A minibinder against a CHC2 zinc finger domain-containing protein

The starting design was a 66-residue minibinder that laid its first two helices against a helical face of the CHC2 zinc finger domain-containing protein from Geoalkalibacter halelectricus. All structures and binding effects described here came from computation, not measurement.

Target sequence: MMNALQQAEEMGVHPRWAAIARLRYLKPLIAKAENALAKMTDLIEAGKGAEDINRVYLAYVSQANIDNLQAKLRRYQFEAQQLQDFLDGKKIKEKREFSPEELHMAKNTPIASLLGQTPKGPSKMVKCPFHEDKTASASVKTNRLHCFSGCRPKNGDKSWSPITLLMERDGMSFVDAVKLLLGGQP

Starting binder: MTEEEQIRALLADLRRHLGRFSPVGLEMHAILLDLAKDEARGMPPEVRRAVRSAQRRVDRLRRERR

Here is the predicted structure of the unmutated complex.
Amino acid sequence: MMNALQQAEEMGVHPRWAAIARLRYLKPLIAKAENALAKMTDLIEAGKGAEDINRVYLAYVSQANIDNLQAKLRRYQFEAQQLQDFLDGKKIKEKREFSPEELHMAKNTPIASLLGQTPKGPSKMVKCPFHEDKTASASVKTNRLHCFSGCRPKNGDKSWSPITLLMERDGMSFVDAVKLLLGGQP
Amino acid sequence: MTEEEQIRALLADLRRHLGRFSPVGLEMHAILLDLAKDEARGMPPEVRRAVRSAQRRVDRLRRERR
């Protein structure tokens, strides 16, 4: 979904006016969502002593609705802060989520270059960085690091991607790893 | 799920279970319907009317059960 500033540009509407109007819409929704979340939390607590089928059903349905409301509240708060920063003349923070195209580019970074190794032979063998490997016992043939000595990523995959390699070898967050693989652009 | 689909699911749930809700369940649904009213502004008139009708029915039961 396009944000309010992008929509204003496409419609030929003044961006400051659009930001003000959008904030007027968002602020009462944020306040209402915060109040609703507090009330729903109190009601769940009040209902924990009930022993009928409605108690079990209510707890299940209410938790899902609370989770959905919390996610919506975070999204509204993020947008409101961006619009306020725009009105205040501040730089707008970049969204930390990446597009599918950006993730694809990051995953296609040659993993051998991240290892600083030239893969050997038709199986593209390298030394594994996750154990003391004196011979090349891992492969990067699929642009993923697969260790034949049994090392495995913590996430349960069979091999590391360029992203998970940076996260586990170098202790990077997901966001920092992807930013590095995209060329480190701010 | 889209917001419209979520609202339609809420309305279906109410039609199915309205007479069985405890006072706590009625209060929870009153809150959910109030949020759904605001979210339904850009939706078909049938959805907006259904939300308002559900609100009136829930509010009536809340008054009857205190």
């Amino acid at each position: 979904m396009m944000n309010a500033l992008q929509q204003a540009e496409e419609m030929g509407v003044h961006p400051r006016w659009a930001a003000i109007a959008r904030l007027r819409y968002l602020k009462p929704l944020i306040a209402k969502a915060e109040n609703a979340l507090a009330k729903m939390t109190d009601l769940i607590e009040a209902g924990k002593g009930a022993e009928d089928i409605n108690r079990v059903y209510l707890a299940y349905v209410s938790q899902a609705n609370i989770d959905n409301l919390q996610a919506k509240l975070r999204r509204y708060q993020f947008e409101a802060q961006q619009l306020q920063d725009f009105l205040d003349g501040k730089k707008i923070k970049e969204k930390r989520e990446f597009s599918p195209e950006e993730l694809h580019m990051a995953k296609n970074t040659p993993i051998a270059s991240l290892l600083g190794q030239t893969p050997k032979g038709p199986s593209k063998m390298v030394k594994c960085p996750f154990h003391e490997d004196k011979t090349a016992s891992a492969s990067v043939k699929t642009n993923r690091l697969h260790c034949f000595s049994g090392c495995r990523p913590k996430n349960g995959d069979k091999s590391w991607s360029p992203i998970t390699l940076l996260m586990e070898r170098d202790g990077m967050s997901f966001v920092d790893a992807v930013k590095l693989l995209l060329g480190g652009q701010p | 799920m889209t917001e419209e689909e979520q609202i339609r699911a809420l309305l279906a749930d109410l039609r199915r279970h309205l007479g069985r809700f405890s006072p706590v369940g009625l209060e929870m649904h009153a809150i959910l319907l109030d949020l759904a009213k605001d979210e339904a502004r850009g939706m078909p008139p049938e959805v907006r009317r259904a939300v308002r009708s559900a609100q009136r029915r829930v509010d009536r039961l809340r008054r009857e059960r205190r």

The binder's second helix did most of the packing. Its Val24, Glu27, Met28, Ile31, Leu32 and Leu35 covered a largely nonpolar strip around target Ala36, Met40, Leu43 and Leu69. Binder Asp34 and Asp38 formed salt bridges with target Lys32, as did Glu3 and Glu39 with target Lys72. From the first helix, Asp13 and His17 met target Tyr57, and Arg20 made a backbone hydrogen bond to target Asn54.

The first design carried H29N, at a second-helix histidine with no steady target contact. Predicted binding showed a large gain over the start, making this the incumbent. Asn29 had no steady contact either, but the pose shifted. Binder Glu3 reached target Arg22, Tyr25 and Tyr76, while Arg20 lost its hydrogen bond and Leu35 left target Ala36 and Leu69. The smaller side chain may have let the binder settle differently, though its own contacts did not explain the gain.

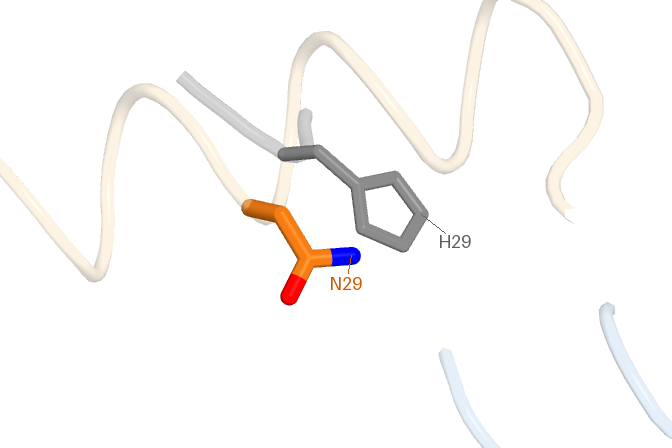
H29N is shown with the old side chain gray and the new one orange; target residues, blue in close-ups, are too distant to appear here. Only one of the repeated predictions is pictured each time, with dashes for its possible hydrogen bonds; the discussion ignores those that don't recur across predictions.

L35P replaced a second-helix leucine that now rested on target Lys32 and Ala33. Predicted binding went sharply downward, and the variant could not be placed reliably on the target. Losing the leucine's packing probably mattered, and proline may also have distorted the helix.

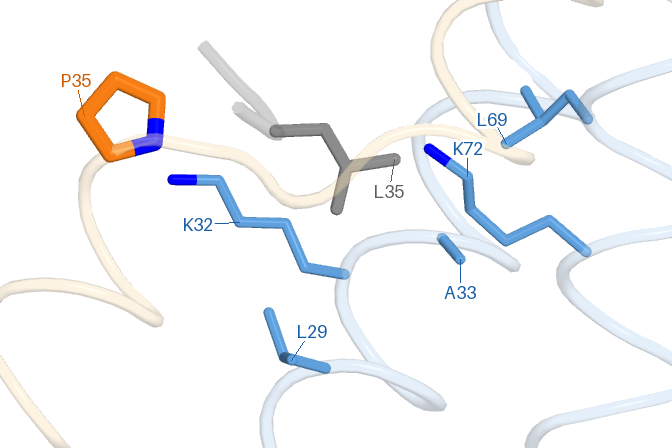
L35P is laid onto the earlier pose, beside target Leu29, Lys32, Ala33, Leu69 and Lys72.

R20E reversed the charge of a first-helix arginine that only grazed target Leu58. Its computed affinity came out behind the incumbent's. Glu20 found no steady partner, and binder His17 came off target Tyr57, suggesting that an acid here unsettled the neighbouring packing.

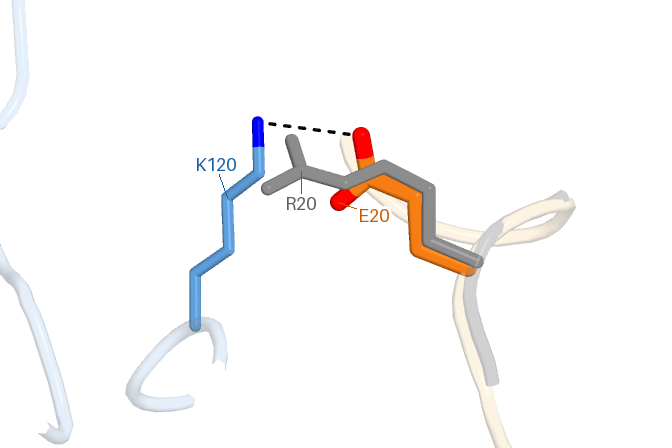
R20E is shown with target Lys120, the old binder laid onto the new pose.

E27K changed a second-helix glutamate lying against target Leu43. The mutation hurt predicted binding. Lys27 still lay on Leu43, while the distant binder Glu3 lost target Tyr25. The target's nearby lysines may have disfavored added positive charge, but the local contacts offered no clear explanation.

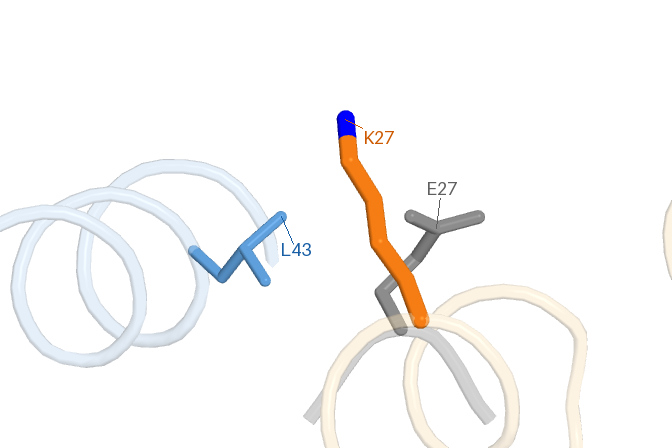
E27K is shown beside target Leu43.

S22H altered the loop between the helices, where serine brushed target Leu58. The variant was modelled as a weaker binder than the incumbent. His22 made no lasting contact, and binder His17 and Leu32 lost target Tyr57 and Asn65, respectively. The turn may have been better suited to a small, polar serine.

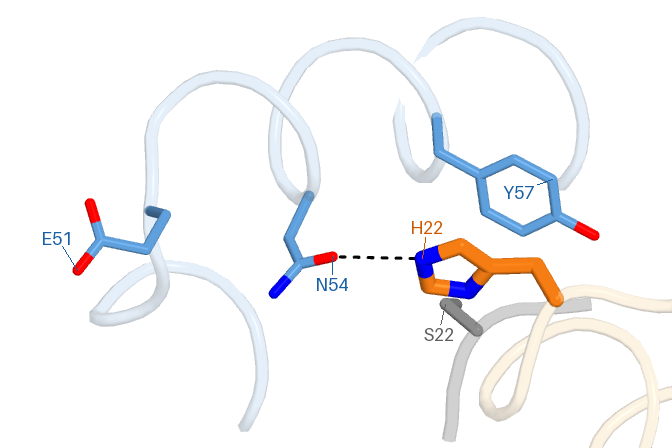
S22H is shown with target Glu51, Asn54 and Tyr57.

L35A shortened the binder leucine that sat on target Lys32 and Ala33. Expected affinity decreased greatly relative to the incumbent, and no dependable pose emerged. Because alanine suits helices, the shared problem with proline was probably the missing nonpolar bulk.

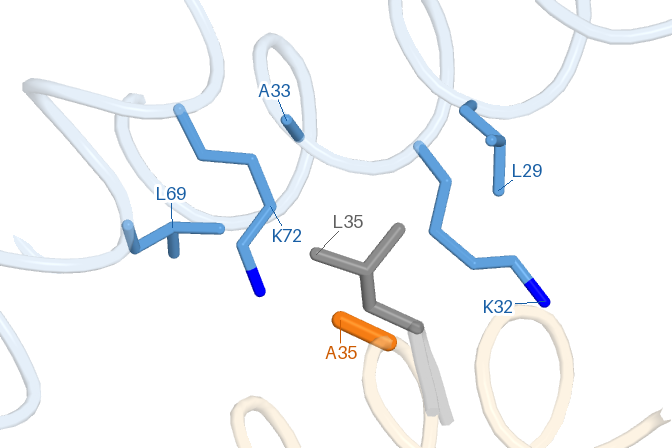
L35A is shown among target Leu29, Lys32, Ala33, Leu69 and Lys72.

V24Y enlarged a valine that touched target Leu43 from the start of the second helix. The predicted result was a loss against the incumbent. Tyr24 reached target Ala46 and Gly47, hydrogen bonding to the Ala46 backbone. The pose shifted, returning binder Glu3 and Leu35 to their starting partners. The ring seemed too long for the valine's seat on Leu43, and its new contacts apparently did not compensate.

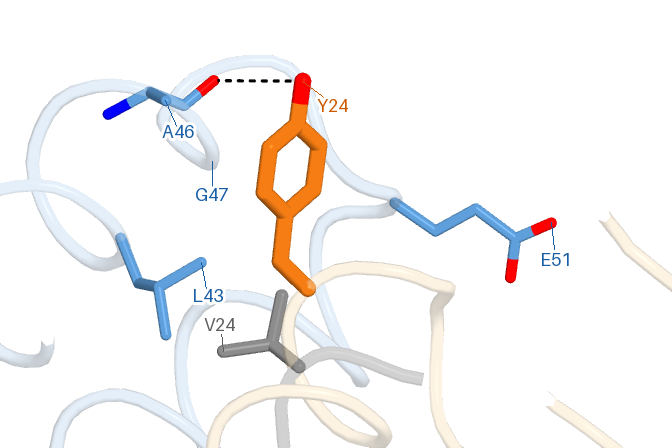
V24Y is shown with target Leu43, Ala46, Gly47 and Glu51.

G25A added a methyl group at a second-helix glycine that had no stable target contact. Predicted binding moved upward, and the mutation joined H29N in the incumbent. Ala25 lightly touched target Asn54, Tyr57 and Leu58. As the pose shifted, binder His17 met target Ile53, Arg20 and Ser22 made backbone hydrogen bonds to target Asn54, and Glu3 left target Arg22, Tyr25 and Tyr76. Alanine plausibly steadied the helix and helped seat the adjoining loop.

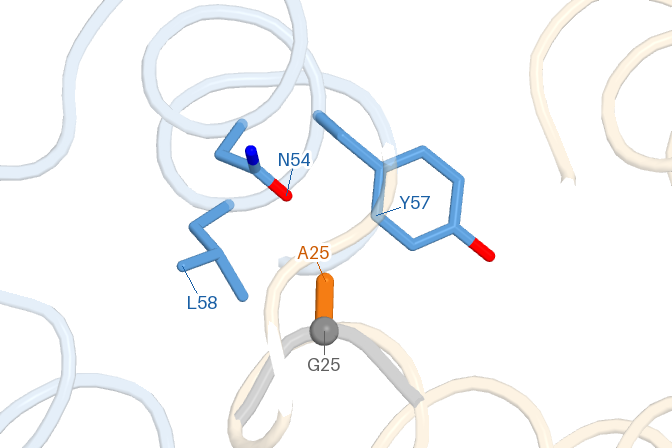
G25A is shown with target Asn54, Tyr57 and Leu58, the old binder laid onto the new pose.

R20K exchanged the binder arginine that now leaned on target Ile53 and bonded to Asn54. Computed affinity came out about even, and the incumbent stayed. Lys20 gave up the Ile53 packing but kept the backbone hydrogen bond, so a long, positive side chain of either kind appeared sufficient.

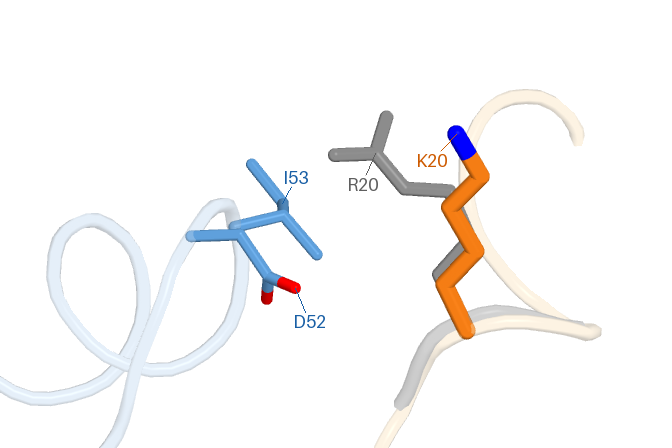
R20K is shown beside target Asp52 and Ile53.

L32Y put a ring in place of a second-helix leucine that contacted target Asn65. This hurt modelled binding. Tyr32 kept Asn65 and added target Met40, and binder Ala25 and Leu35 also gained packing, but Met28 lost target Leu58. The bulky ring may have disturbed the fit of its neighbours.

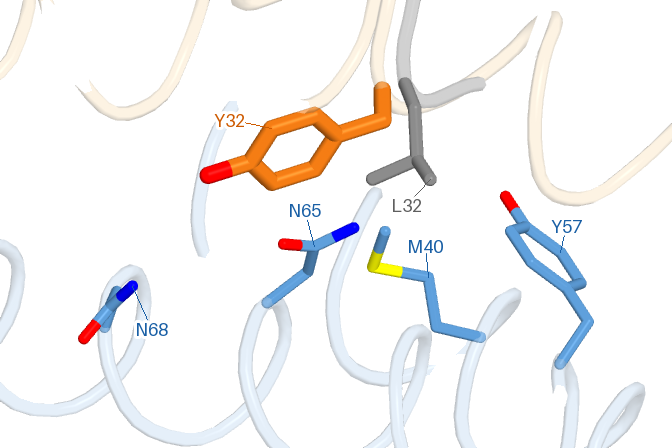
L32Y is shown with target Met40, Tyr57, Asn65 and Asn68.

F21S removed a loop phenylalanine that rested against target Tyr57. The variant was predicted to be much the weaker binder. Ser21 held no steady contact, the pose moved, and binder His17 and Ser22 lost their holds on target Ile53 and Asn54. The aromatic packing had probably positioned the whole loop.

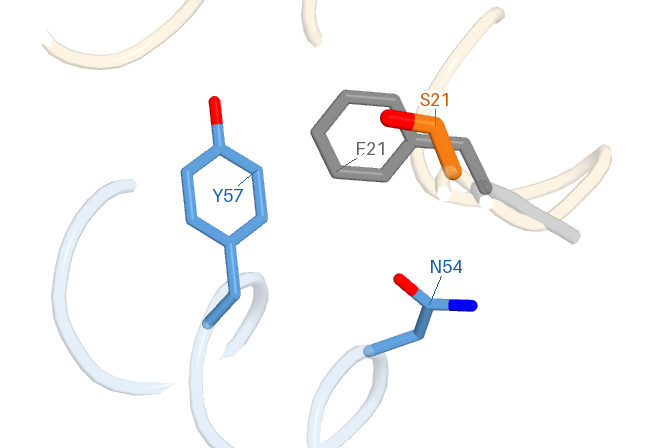
F21S is shown with target Asn54 and Tyr57.

S22A took the hydroxyl from the loop serine, which now bonded to target Asn54 through both backbone and side chain. Predicted affinity fell far below the incumbent's. Ala22 only skimmed target Ile53 and Asn54, and in the shifted pose binder Arg20 lost Asn54 and Phe21 lost target Tyr57. New contacts from binder Glu3 and Gln6 evidently did not compensate. With histidine also disfavored, serine's combination of small size and a hydroxyl seemed to matter.

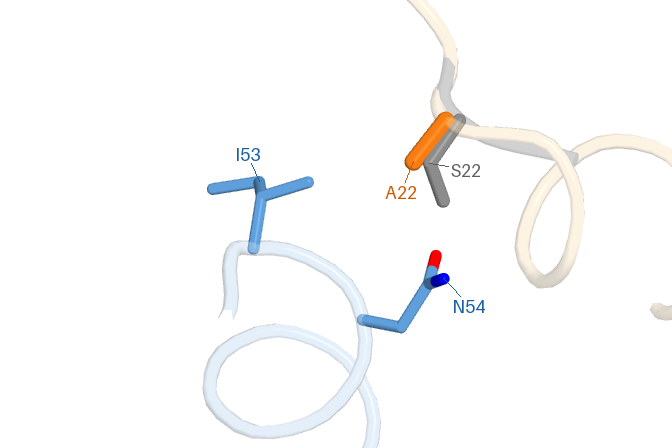
S22A is shown with target Ile53 and Asn54, the old binder laid onto the new pose.

The next design combined D13F and L14I in the first helix with L32I and K37R in the second. Asp13 had grazed target Val61 and Leu32 had touched target Asn65, while Leu14 and Lys37 had no steady partners. The result was a predicted gain, and all four mutations were carried forward. Phe13 covered target Ile53, Tyr57 and Val61, and Ile32 fitted against target Met40, Ser62 and Asn65. Ile14 just reached Tyr57, and Arg37 sat near the like charge of target Lys32. Broader nonpolar packing was the likely benefit, although no single mutation could be credited.

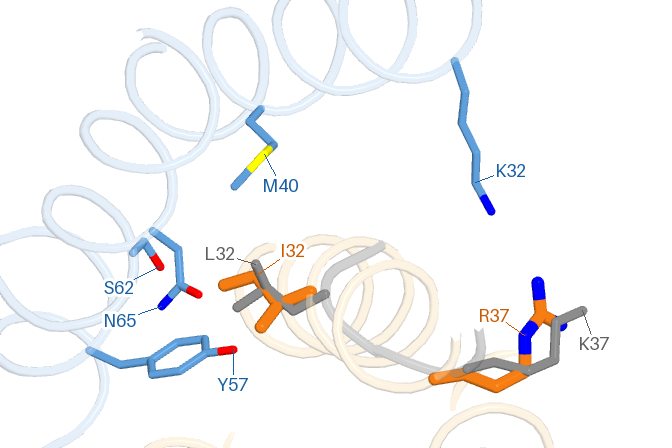
L32I and K37R are shown with target Lys32, Met40, Tyr57, Ser62 and Asn65.

R20N, F21N, I32S and R37E were then made together. Binder Arg20 had engaged target Ile53 and Asn54, Phe21 had met Tyr57, Ile32 had contacted Met40, Ser62 and Asn65, and Arg37 had lain near Lys32. Computed binding went steeply downward. In a shifted pose, Asn20 touched target Tyr57 and Ser32 hydrogen bonded to target Asn65, but Asn21 and Glu37 had no steady partners, and binder Phe13 lost Ile53 and Tyr57. Lost nonpolar packing probably outweighed any relief of charge repulsion, consistent with F21S, though the effects could not be separated.

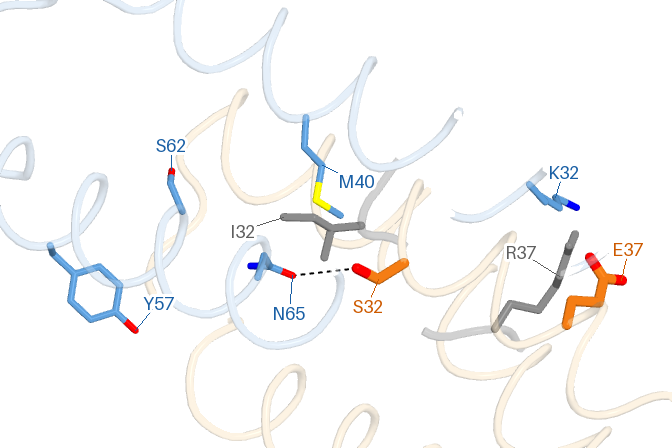
I32S and R37E are shown with target Lys32, Met40, Tyr57, Ser62 and Asn65.

Another design combined H17Y, L18E, V24E and L35A across both helices. His17 had touched target Ile53, Val24 target Leu43, and Leu35 target Ala36 and Leu69, whereas Leu18 had no steady target contact. Predicted affinity came out far behind the incumbent's. Tyr17 kept Ile53 and Glu24 lay on Leu43 and Ala46, but Glu18 and Ala35 did not engage the target. L35A was the natural suspect, given its earlier effect alone, though the others may have contributed.

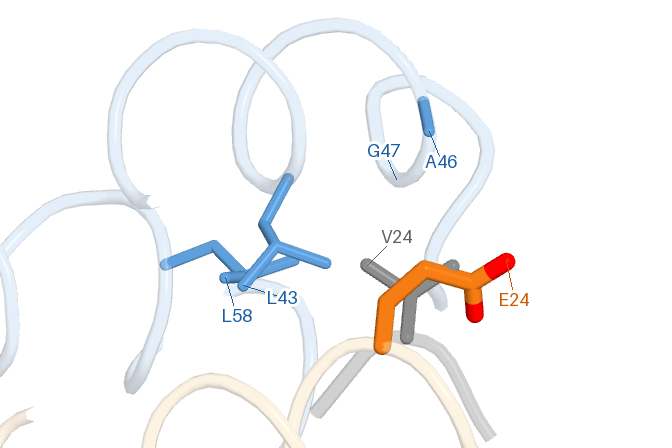
V24E is shown with target Leu43, Ala46, Gly47 and Leu58.

The best design overall carried D13F, L14I, G25A, H29N, L32I and K37R. It was predicted to bind far better than the start, with a confidently modelled interface.

Final binder: MTEEEQIRALLAFIRRHLGRFSPVALEMNAIILDLARDEARGMPPEVRRAVRSAQRRVDRLRRERR

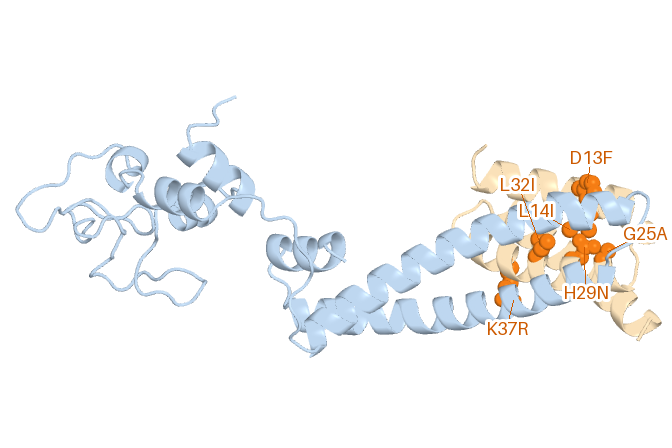
The final complex is shown with the target pale blue, the binder pale orange and the side chains that differ from the start as orange spheres.

The predictions favored a binder that covered two adjoining patches. Around target Ile53, Asn54, Tyr57 and Val61, they preferred an aromatic residue at binder position 21, serine at 22, alanine over glycine at 25, and arginine or lysine at 20. Binder Asn29 ended up hydrogen bonded to Tyr57, and Phe13 added packing, although it was tested only in combination. Along target Ala36, Met40, Leu43 and Leu69, they favored a compact Val24, an aliphatic residue at 32 and especially Leu35 on the binder. Binder Met28 and Ile31 also packed there, and Asp34, Asp38 and Glu39 paired with target Lys32 and Lys72, but these were never varied. The predictions disfavored removing the binder's Leu35 bulk, Phe21 ring or Ser22 hydroxyl, placing tyrosine at 24 or 32, and reversing the charge at 20 or 27.